User: The target is a DUF6881 domain-containing protein from Archangiaceae.

Target sequence: MRYSAVRWLHPGQDFPVLLLSEHDDAGWEQRKVDVYRDGRVGFADAQEAHETQLACVRIPGLDDVAKEMAFDPTVLTREEFEHHWARRKSGGTDYWKSVLRSHGRTPGP

Starting antibody Fv, numbered sequentially along each chain: VH: QVQLVQSGAEVKKPGASVKVSCKAFGYTFTLSIIHWVRQAPGQGLEWVGWIPAAYGYTRYAQKFQGRVTMTRDTSISTAYMELSRLRSDDTAVYYCARLLVLSPSEELDYWGQGTMVTVSS VL: DIQMTQSPSSVSASVGDRVTIACQASQSIKKNLNWYQQRPGKAPQLLIYKASVLESGVPSRFSGSGSGTDFTLTINSLQPEDFATYYCQQFYRTTATFGGGTKLEIK

Folding the sequences together gives this model.
């Protein structure tokens, strides 16, 4: 299992700006939390999906993701991911905005 | 700028094969899934299949299973579609289109210009 | 396979009219529906994704709505450049399916 936080650098409101993910060793997404600029989230696992869905393809490793200027990946620990996953329904916009701040600023003012 | 550039028009006889290329520019090719979509003259869009650029495994529409092969070469950022045992009803414009792998939306945001394949005796 | 049924197959309208195009999926696709515009001799262009979100650069006279099985594309105050063919498309999980298309013609 690998855990990642990927910042998605774009000016829009309709795509997430932070992608929190759990992948198996083959690159199949197992769980995700997509965080939007205003603190809304989408989340998904094998049983449940809310405002997003699990990838239907294997996801490239973070070294490949980092080659794209629009993406800024970092590694998470399992404990960090589980903390966010547990709050996928209960966290509220203030919690998720604080998560965005801890992973740096999105582009813009 | 993101751009998909396809190979030129092809004229083939029934029973032959055709291989169409789609070269990607302006983005990291391995972060995409390349879809292939065809359109017969005067008709609608028909999905043929897709290939993730990073891993090369494929999914094909049922009607093309056994006749279509999709491949890619990551060193030149190029996807390919080969259709075998051509028939006259395979005459169509063949498009490639991009899906960005990390997008939670499953939209085809950039399309190639199309490749006309004509199958005639 | 998920079948997509688009209606009407064609519509005649005048500049300034309001037009609504319908798309129906054979099973729920939630909001996983895209709309494309295709002008004669051109590749399709993405217009709307996730049922209702306008692609960058698309005029605000276009709107999409729906969820589950029933979706609509609405064009307010038609312009000359809007006379084209419109396709809905689902990409839910592992396959894609297009609707049959709606040709929008000038009256």
């Amino acid at each position: 299992m690998r855990y990642s936080a990927v910042r998605w650098l774009h000016p829009g409101q309709d795509f997430p700006v932070l992608l929190l993910s759990e992948h198996d060793d083959a690159g199949w997404e197992q769980r995700k939390v997509d965080v939007y600029r205003d603190g809304r989230v989408g989340f998904a696992d094998a049983q449940e999906a809310h405002e997003t869905q699990l990838a239907c393809v294997r996801i490239p490793g973070l070294d490949d993701v980092a080659k794209e200027m629009a993406f800024d990946p970092t590694v998470l620990t399992r404990e960090e991911f589980e903390h966010h996953w547990a709050r996928r329904k209960s966290g509220g916009t203030d919690y998720w905005k604080s998560v965005l701040r801890s992973h740096g600023r999105t582009p813009g003012p | 700028q993101v751009q998909l550039v396809q190979s030129g028009a092809e004229v083939k006889k029934p029973g032959a094969s055709v291989k169409v290329s789609c070269k990607a520019f302006g983005y990291t090719f391995t972060l995409s899934i390349i879809h292939w979509v065809r359109q017969a003259p005067g008709q609608g869009l028909e999905w043929v299949g897709w290939i993730p650029a990073a891993y090369g495994y494929t999914r094909y529409a049922q009607k093309f299973q056994g006749r279509v092969t999709m491949t890619r070469d990551t060193s030149i950022s190029t996807a390919y579609m080969e259709l075998s045992r051509l028939r006259s009803d395979d005459t169509a414009v063949y498009y490639c289109a991009r899906l960005l792998v990390l997008s939670p939306s499953e939209e085809l945001d950039y399309w190639g210009q199309g490749t006309m394949v004509t199958v005639s005796s | 396979d998920i079948q997509m049924t688009q209606s009407p197959s064609s519509v005649s309208a005048s500049v300034g009219d309001r037009v609504t195009i319908a798309c129906q999926a054979s099973q729920s696709i939630k909001k996983n529906l895209n709309w494309y515009q295709q002008r004669p001799g051109k590749a399709p262009q993405l217009l709307i994704y996730k049922a209702s979100v306008l692609e960058s650069g698309v005029p605000s006279r276009f709107s999409g709505s729906g969820s589950g099985t029933d979706f609509t594309l609405t064009i307010n105050s038609l312009q000359p450049e809007d006379f084209a063919t419109y396709y809905c498309q689902q990409f839910y999980r592992t396959t894609a399916t297009f609707g049959g298309g709606t040709k929008l013609e000038i009256k």

Reply: All structures and binding effects discussed here are computed rather than measured.

User: Does VH S103D improve binding to the target?

Reply: No, it makes predicted binding far worse. VH S103, in CDR-H3, only grazes target W8 and F15, and with aspartate there is no reliable pose. A negative charge probably sits poorly beside those aromatic rings.

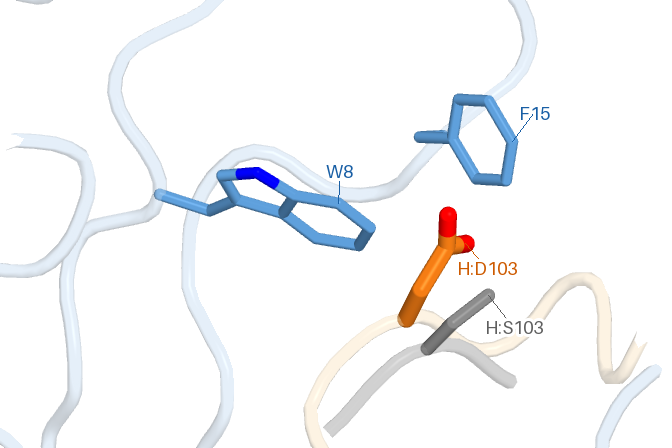
VH S103D laid onto the parent's pose, with the old side chain gray, the new one orange, and target W8 and F15 blue. Dashes in these pictures mark polar contacts in a single prediction; the text counts only contacts that most of the models share.

User: Would VH Y55R hurt the binder's grip?

Reply: Yes, it is expected to weaken binding greatly. In CDR-H2, VH Y55 lies against target loop residues R58, I59 and P60 and hydrogen-bonds to the I59 backbone. The arginine design cannot be placed with confidence, but repulsion from target R58 may compound the loss of the ring.

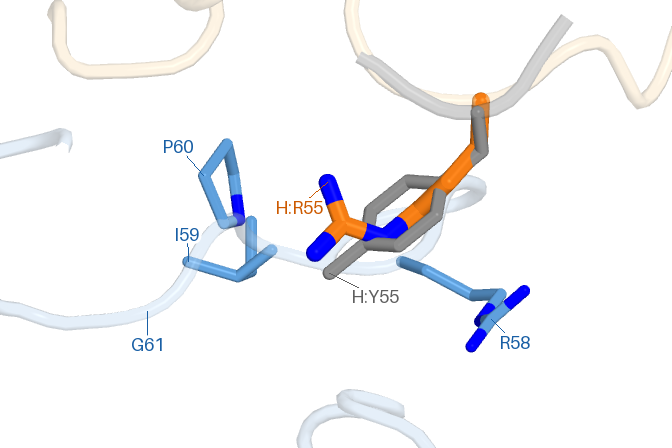
VH Y55R laid onto the parent's pose, beside target R58, I59 and P60.

User: Is VH Y55P an upgrade?

Reply: No, a predicted downgrade. Its pose is also uncertain. Proline adds no charge, but like arginine it gives up the aromatic ring, which suggests that tyrosine's broad contact with the target loop is useful.

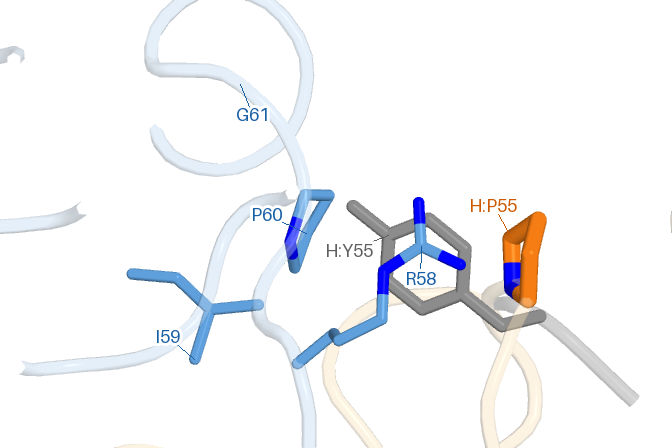
VH Y55P with target R58, I59 and P60.

User: Does VH P104M improve binding?

Reply: No, modelled binding gets worse. VH P104, in CDR-H3, rests against target P16, whereas methionine yields no dependable pose. Proline restricts the backbone, so a flexible replacement may loosen the binder's loop.

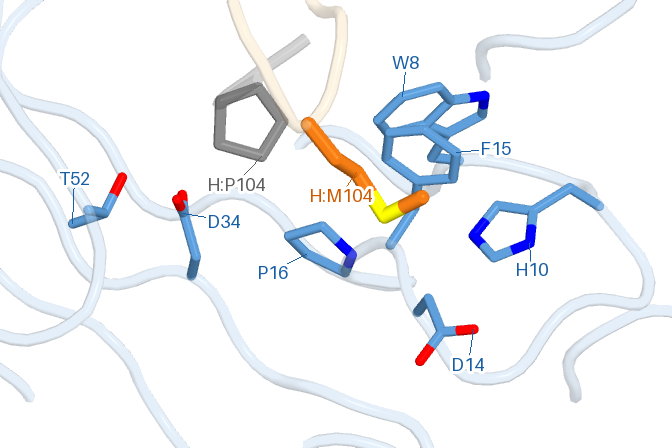
VH P104M overlaid on the parent's pose, near target W8, F15 and P16.

User: Would VH W50V hurt the grip?

Reply: No, predicted binding holds steady, and the parent stays. VH W50, in CDR-H2, touches target V57. Valine makes no consistent target contact and the pose shifts, so the large ring appears dispensable in this parent.

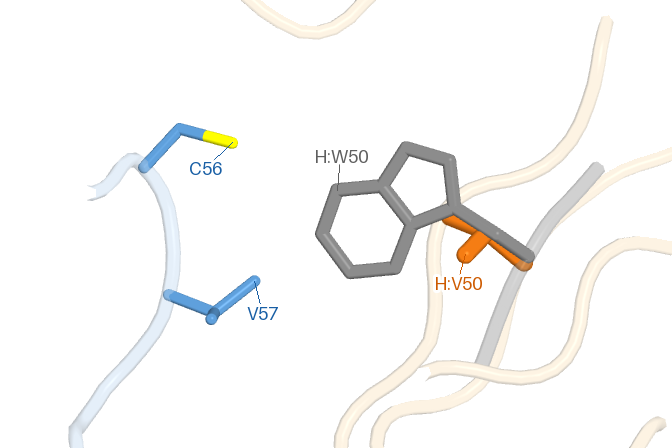
VH W50V with target C56 and V57.

User: Is VH L31F an upgrade?

Reply: No, a large computed downgrade. VH L31, in CDR-H1, nestles among target P60, V65, E68 and F71. The phenylalanine design has no trustworthy pose. Its ring is still hydrophobic, but may be too bulky or rigid for that space.

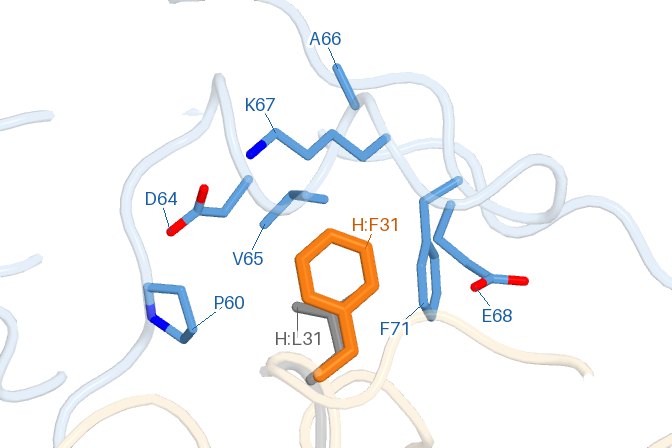
VH L31F laid onto the parent's pose, among target P60, V65, E68 and F71.

User: Does VH P104T improve binding?

Reply: No, it is predicted to bind worse. The pose is too uncertain to tell whether threonine keeps the contact with target P16. Both a small polar residue and a long nonpolar one fall short, pointing to proline's shape or rigidity as the useful feature.

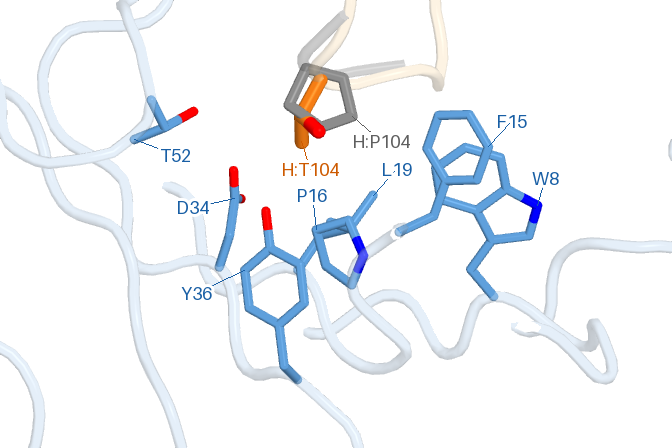
VH P104T overlaid on the parent's pose, near target W8, F15 and P16.

User: Would VH L31S hurt the grip?

Reply: Yes, expected binding is much weaker. No reliable pose emerges, and serine is probably too small and polar to cover target P60, V65 and F71. Taken with phenylalanine, this suggests a need for a medium-sized hydrophobic side chain.

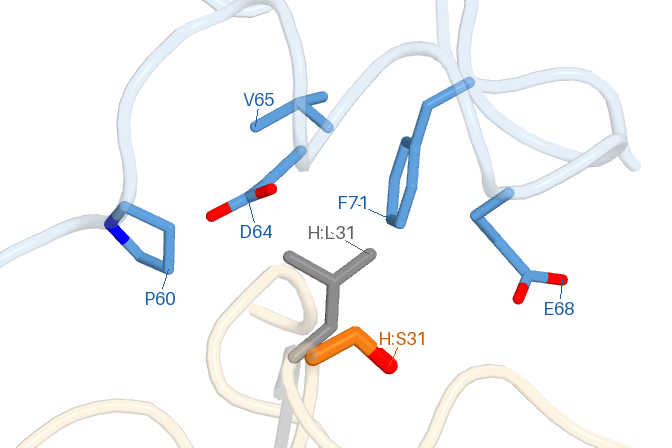
VH L31S laid onto the parent's pose, among target P60, V65, E68 and F71.

User: Is VH S103P an upgrade?

Reply: No, more of a sidegrade in the predictions, so it is not kept. Where serine grazes target W8 and F15, proline presses against W8 and F71. Target D64 also gains a hydrogen bond from VH T30 and a contact with VH L31. However, VH P52 loses target V57, VH P104 loses target P16, and VL V53 loses target D14. The gains and losses plausibly cancel.

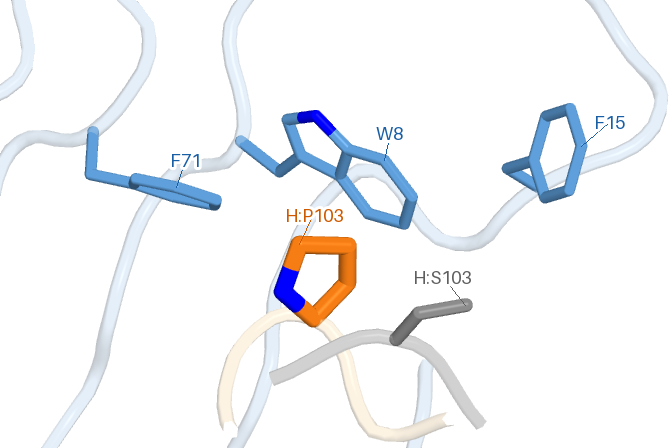
VH S103P with target W8, F15 and F71.

User: Does VH Y57R improve binding?

Reply: No, computed binding is far worse. VH Y57, in CDR-H2, touches target W28, V57 and R58 and hydrogen-bonds to the R58 backbone. Arginine's placement is uncertain, but it would likely bring a positive charge close to that of target R58.

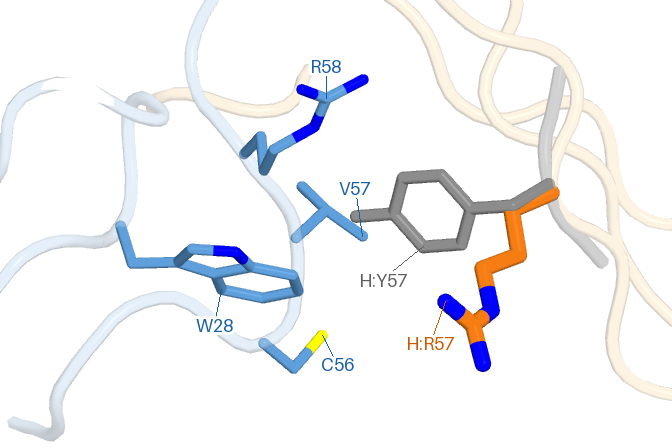
VH Y57R with target W28, V57 and R58.

User: Would VH L100T hurt the grip?

Reply: Yes, predicted binding drops sharply. VH L100, in CDR-H3, leans on W8 and F71 in the target's strands. Threonine gives no dependable pose and, being shorter and more polar, probably suits this aromatic patch poorly.

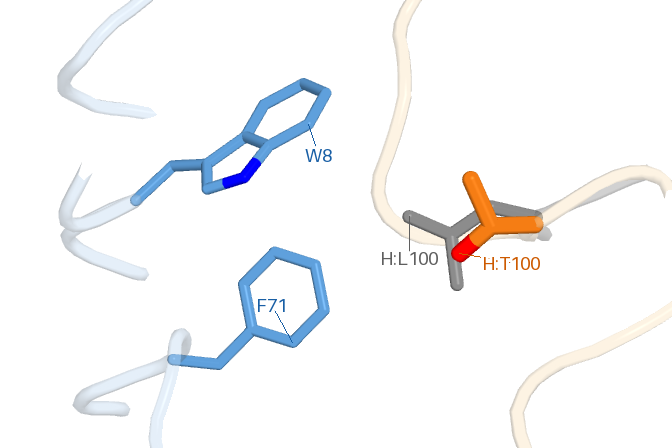
VH L100T overlaid on the parent's pose, beside target W8 and F71.

User: Is VL N32Y an upgrade?

Reply: Yes, a predicted upgrade, and this design becomes the parent. VL N32, in CDR-L1, only brushes target Q53. Tyrosine lies against Q53 and hydrogen-bonds to the backbone of target T52 and Q53. Its greater reach seems to bridge the gap to this loop, offering both a ring for packing and a hydroxyl for bonding.

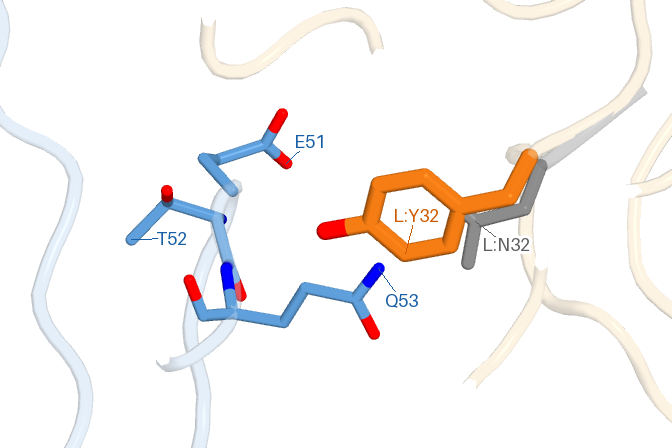
VL N32Y with target E51, T52 and Q53.

User: Does VH S103D improve binding in this new parent?

Reply: No, modelled binding is again far worse. Serine still skims target W8 and F15, and aspartate again leaves the pose unresolved. The VL tyrosine apparently cannot offset a charge beside this nonpolar patch.

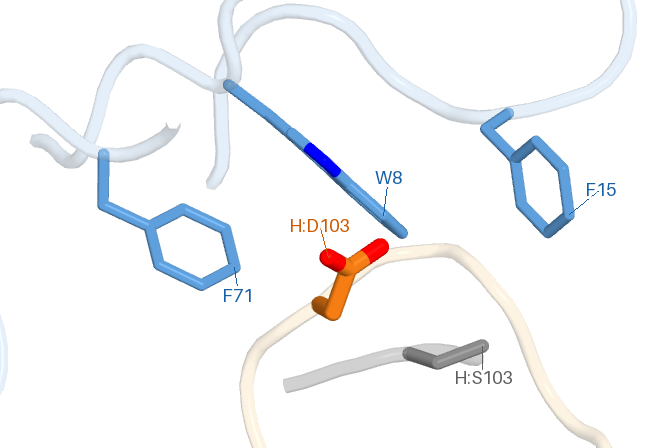
VH S103D laid onto the parent's pose, near target W8, F15 and F71.

User: Would VH P52D hurt the grip?

Reply: Yes, it is expected to weaken binding severely. VH P52, in CDR-H2, sits against target V57, and the aspartate design has no reliable pose. Valine offers a carboxylate no partner, and losing proline may also alter the binder's loop.

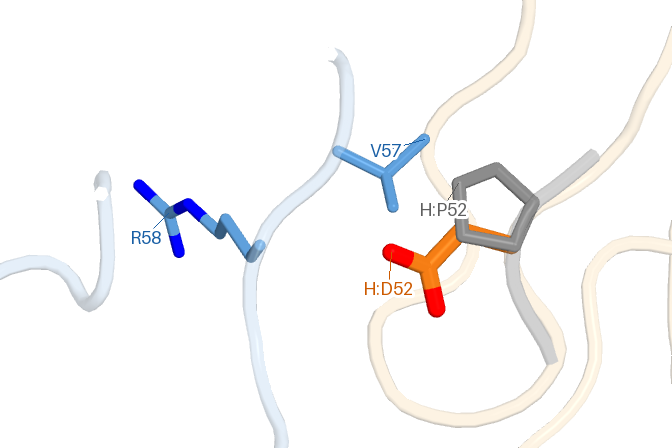
VH P52D with target V57 and R58.

User: Is VH Y57D an upgrade?

Reply: Yes, a large predicted upgrade, and it joins VL N32Y in the parent. Aspartate trades tyrosine's packing and backbone hydrogen bond for a salt bridge with target R58. VH W50 gains a contact with target C56, while VH Y55 loses its hydrogen bond to target I59 and its contact with P60. Given arginine's poor showing at this position, complementary charge is the likely explanation.

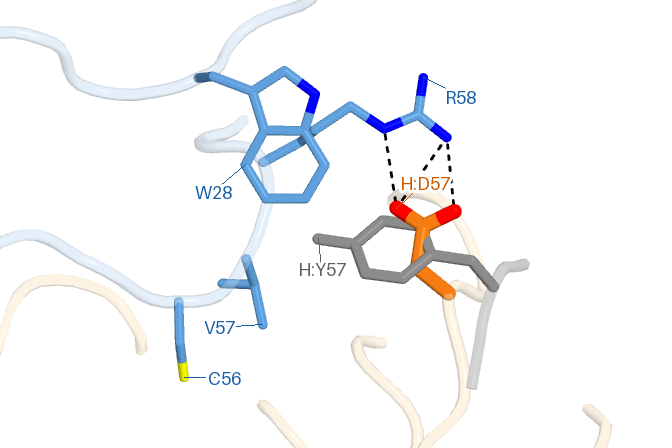
VH Y57D with target W28, V57 and R58.

User: Does VH E106R improve binding?

Reply: Yes, computed binding improves, and the mutation is kept. VH E106, in CDR-H3, hydrogen-bonds to target Q53. Arginine does so too, while also lying against target Q53 and C56 and hydrogen-bonding to the L54 backbone. No salt bridge appears, so its length and hydrogen-bond donors probably explain the gain.

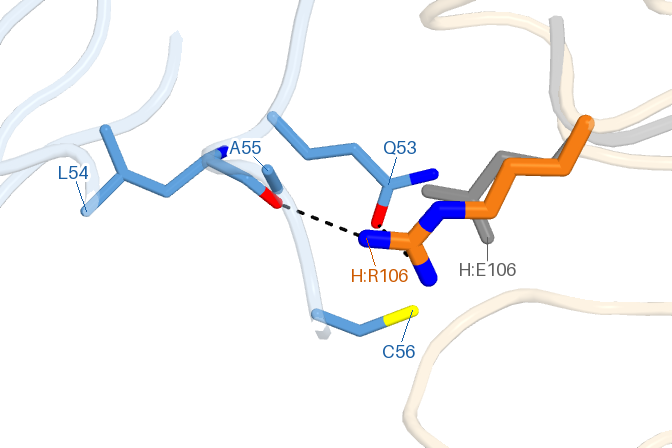
VH E106R with target Q53, L54 and C56.

User: Which design is best overall?

Reply: The one carrying VL N32Y, VH Y57D and VH E106R. It is predicted to bind far better than the start, with a confidently modelled interface.

Its sequence: VH: QVQLVQSGAEVKKPGASVKVSCKAFGYTFTLSIIHWVRQAPGQGLEWVGWIPAAYGDTRYAQKFQGRVTMTRDTSISTAYMELSRLRSDDTAVYYCARLLVLSPSRELDYWGQGTMVTVSS VL: DIQMTQSPSSVSASVGDRVTIACQASQSIKKYLNWYQQRPGKAPQLLIYKASVLESGVPSRFSGSGSGTDFTLTINSLQPEDFATYYCQQFYRTTATFGGGTKLEIK

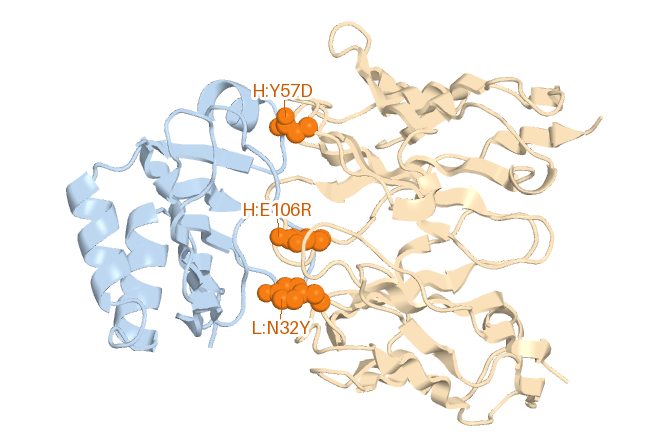
The final complex, with the target pale blue, the binder pale orange, and the side chains from VL N32Y, VH Y57D and VH E106R as orange spheres.

User: What does this target want from a binder?

Reply: The predictions favor an acidic side chain at VH 57, facing target R58. Along the target loop from T52 to C56, they favor long side chains that both pack and hydrogen-bond to the backbone: tyrosine at VL 32 and arginine at VH 106.

They also favor keeping leucine at VH 31 against target P60, V65 and F71, tyrosine at VH 55 against target R58, and prolines at VH 52 and VH 104 against target V57 and P16, respectively. Leucine is preferred to threonine at VH 100, although it is not among the final design's contacts. Valine at VH 50 and proline at VH 103 are each tolerated in the starting design.

They disfavor arginine at VH 55 or VH 57 near target R58, aspartate at VH 52 or VH 103 beside nonpolar target residues, and either a bulky ring or a small polar side chain at VH 31.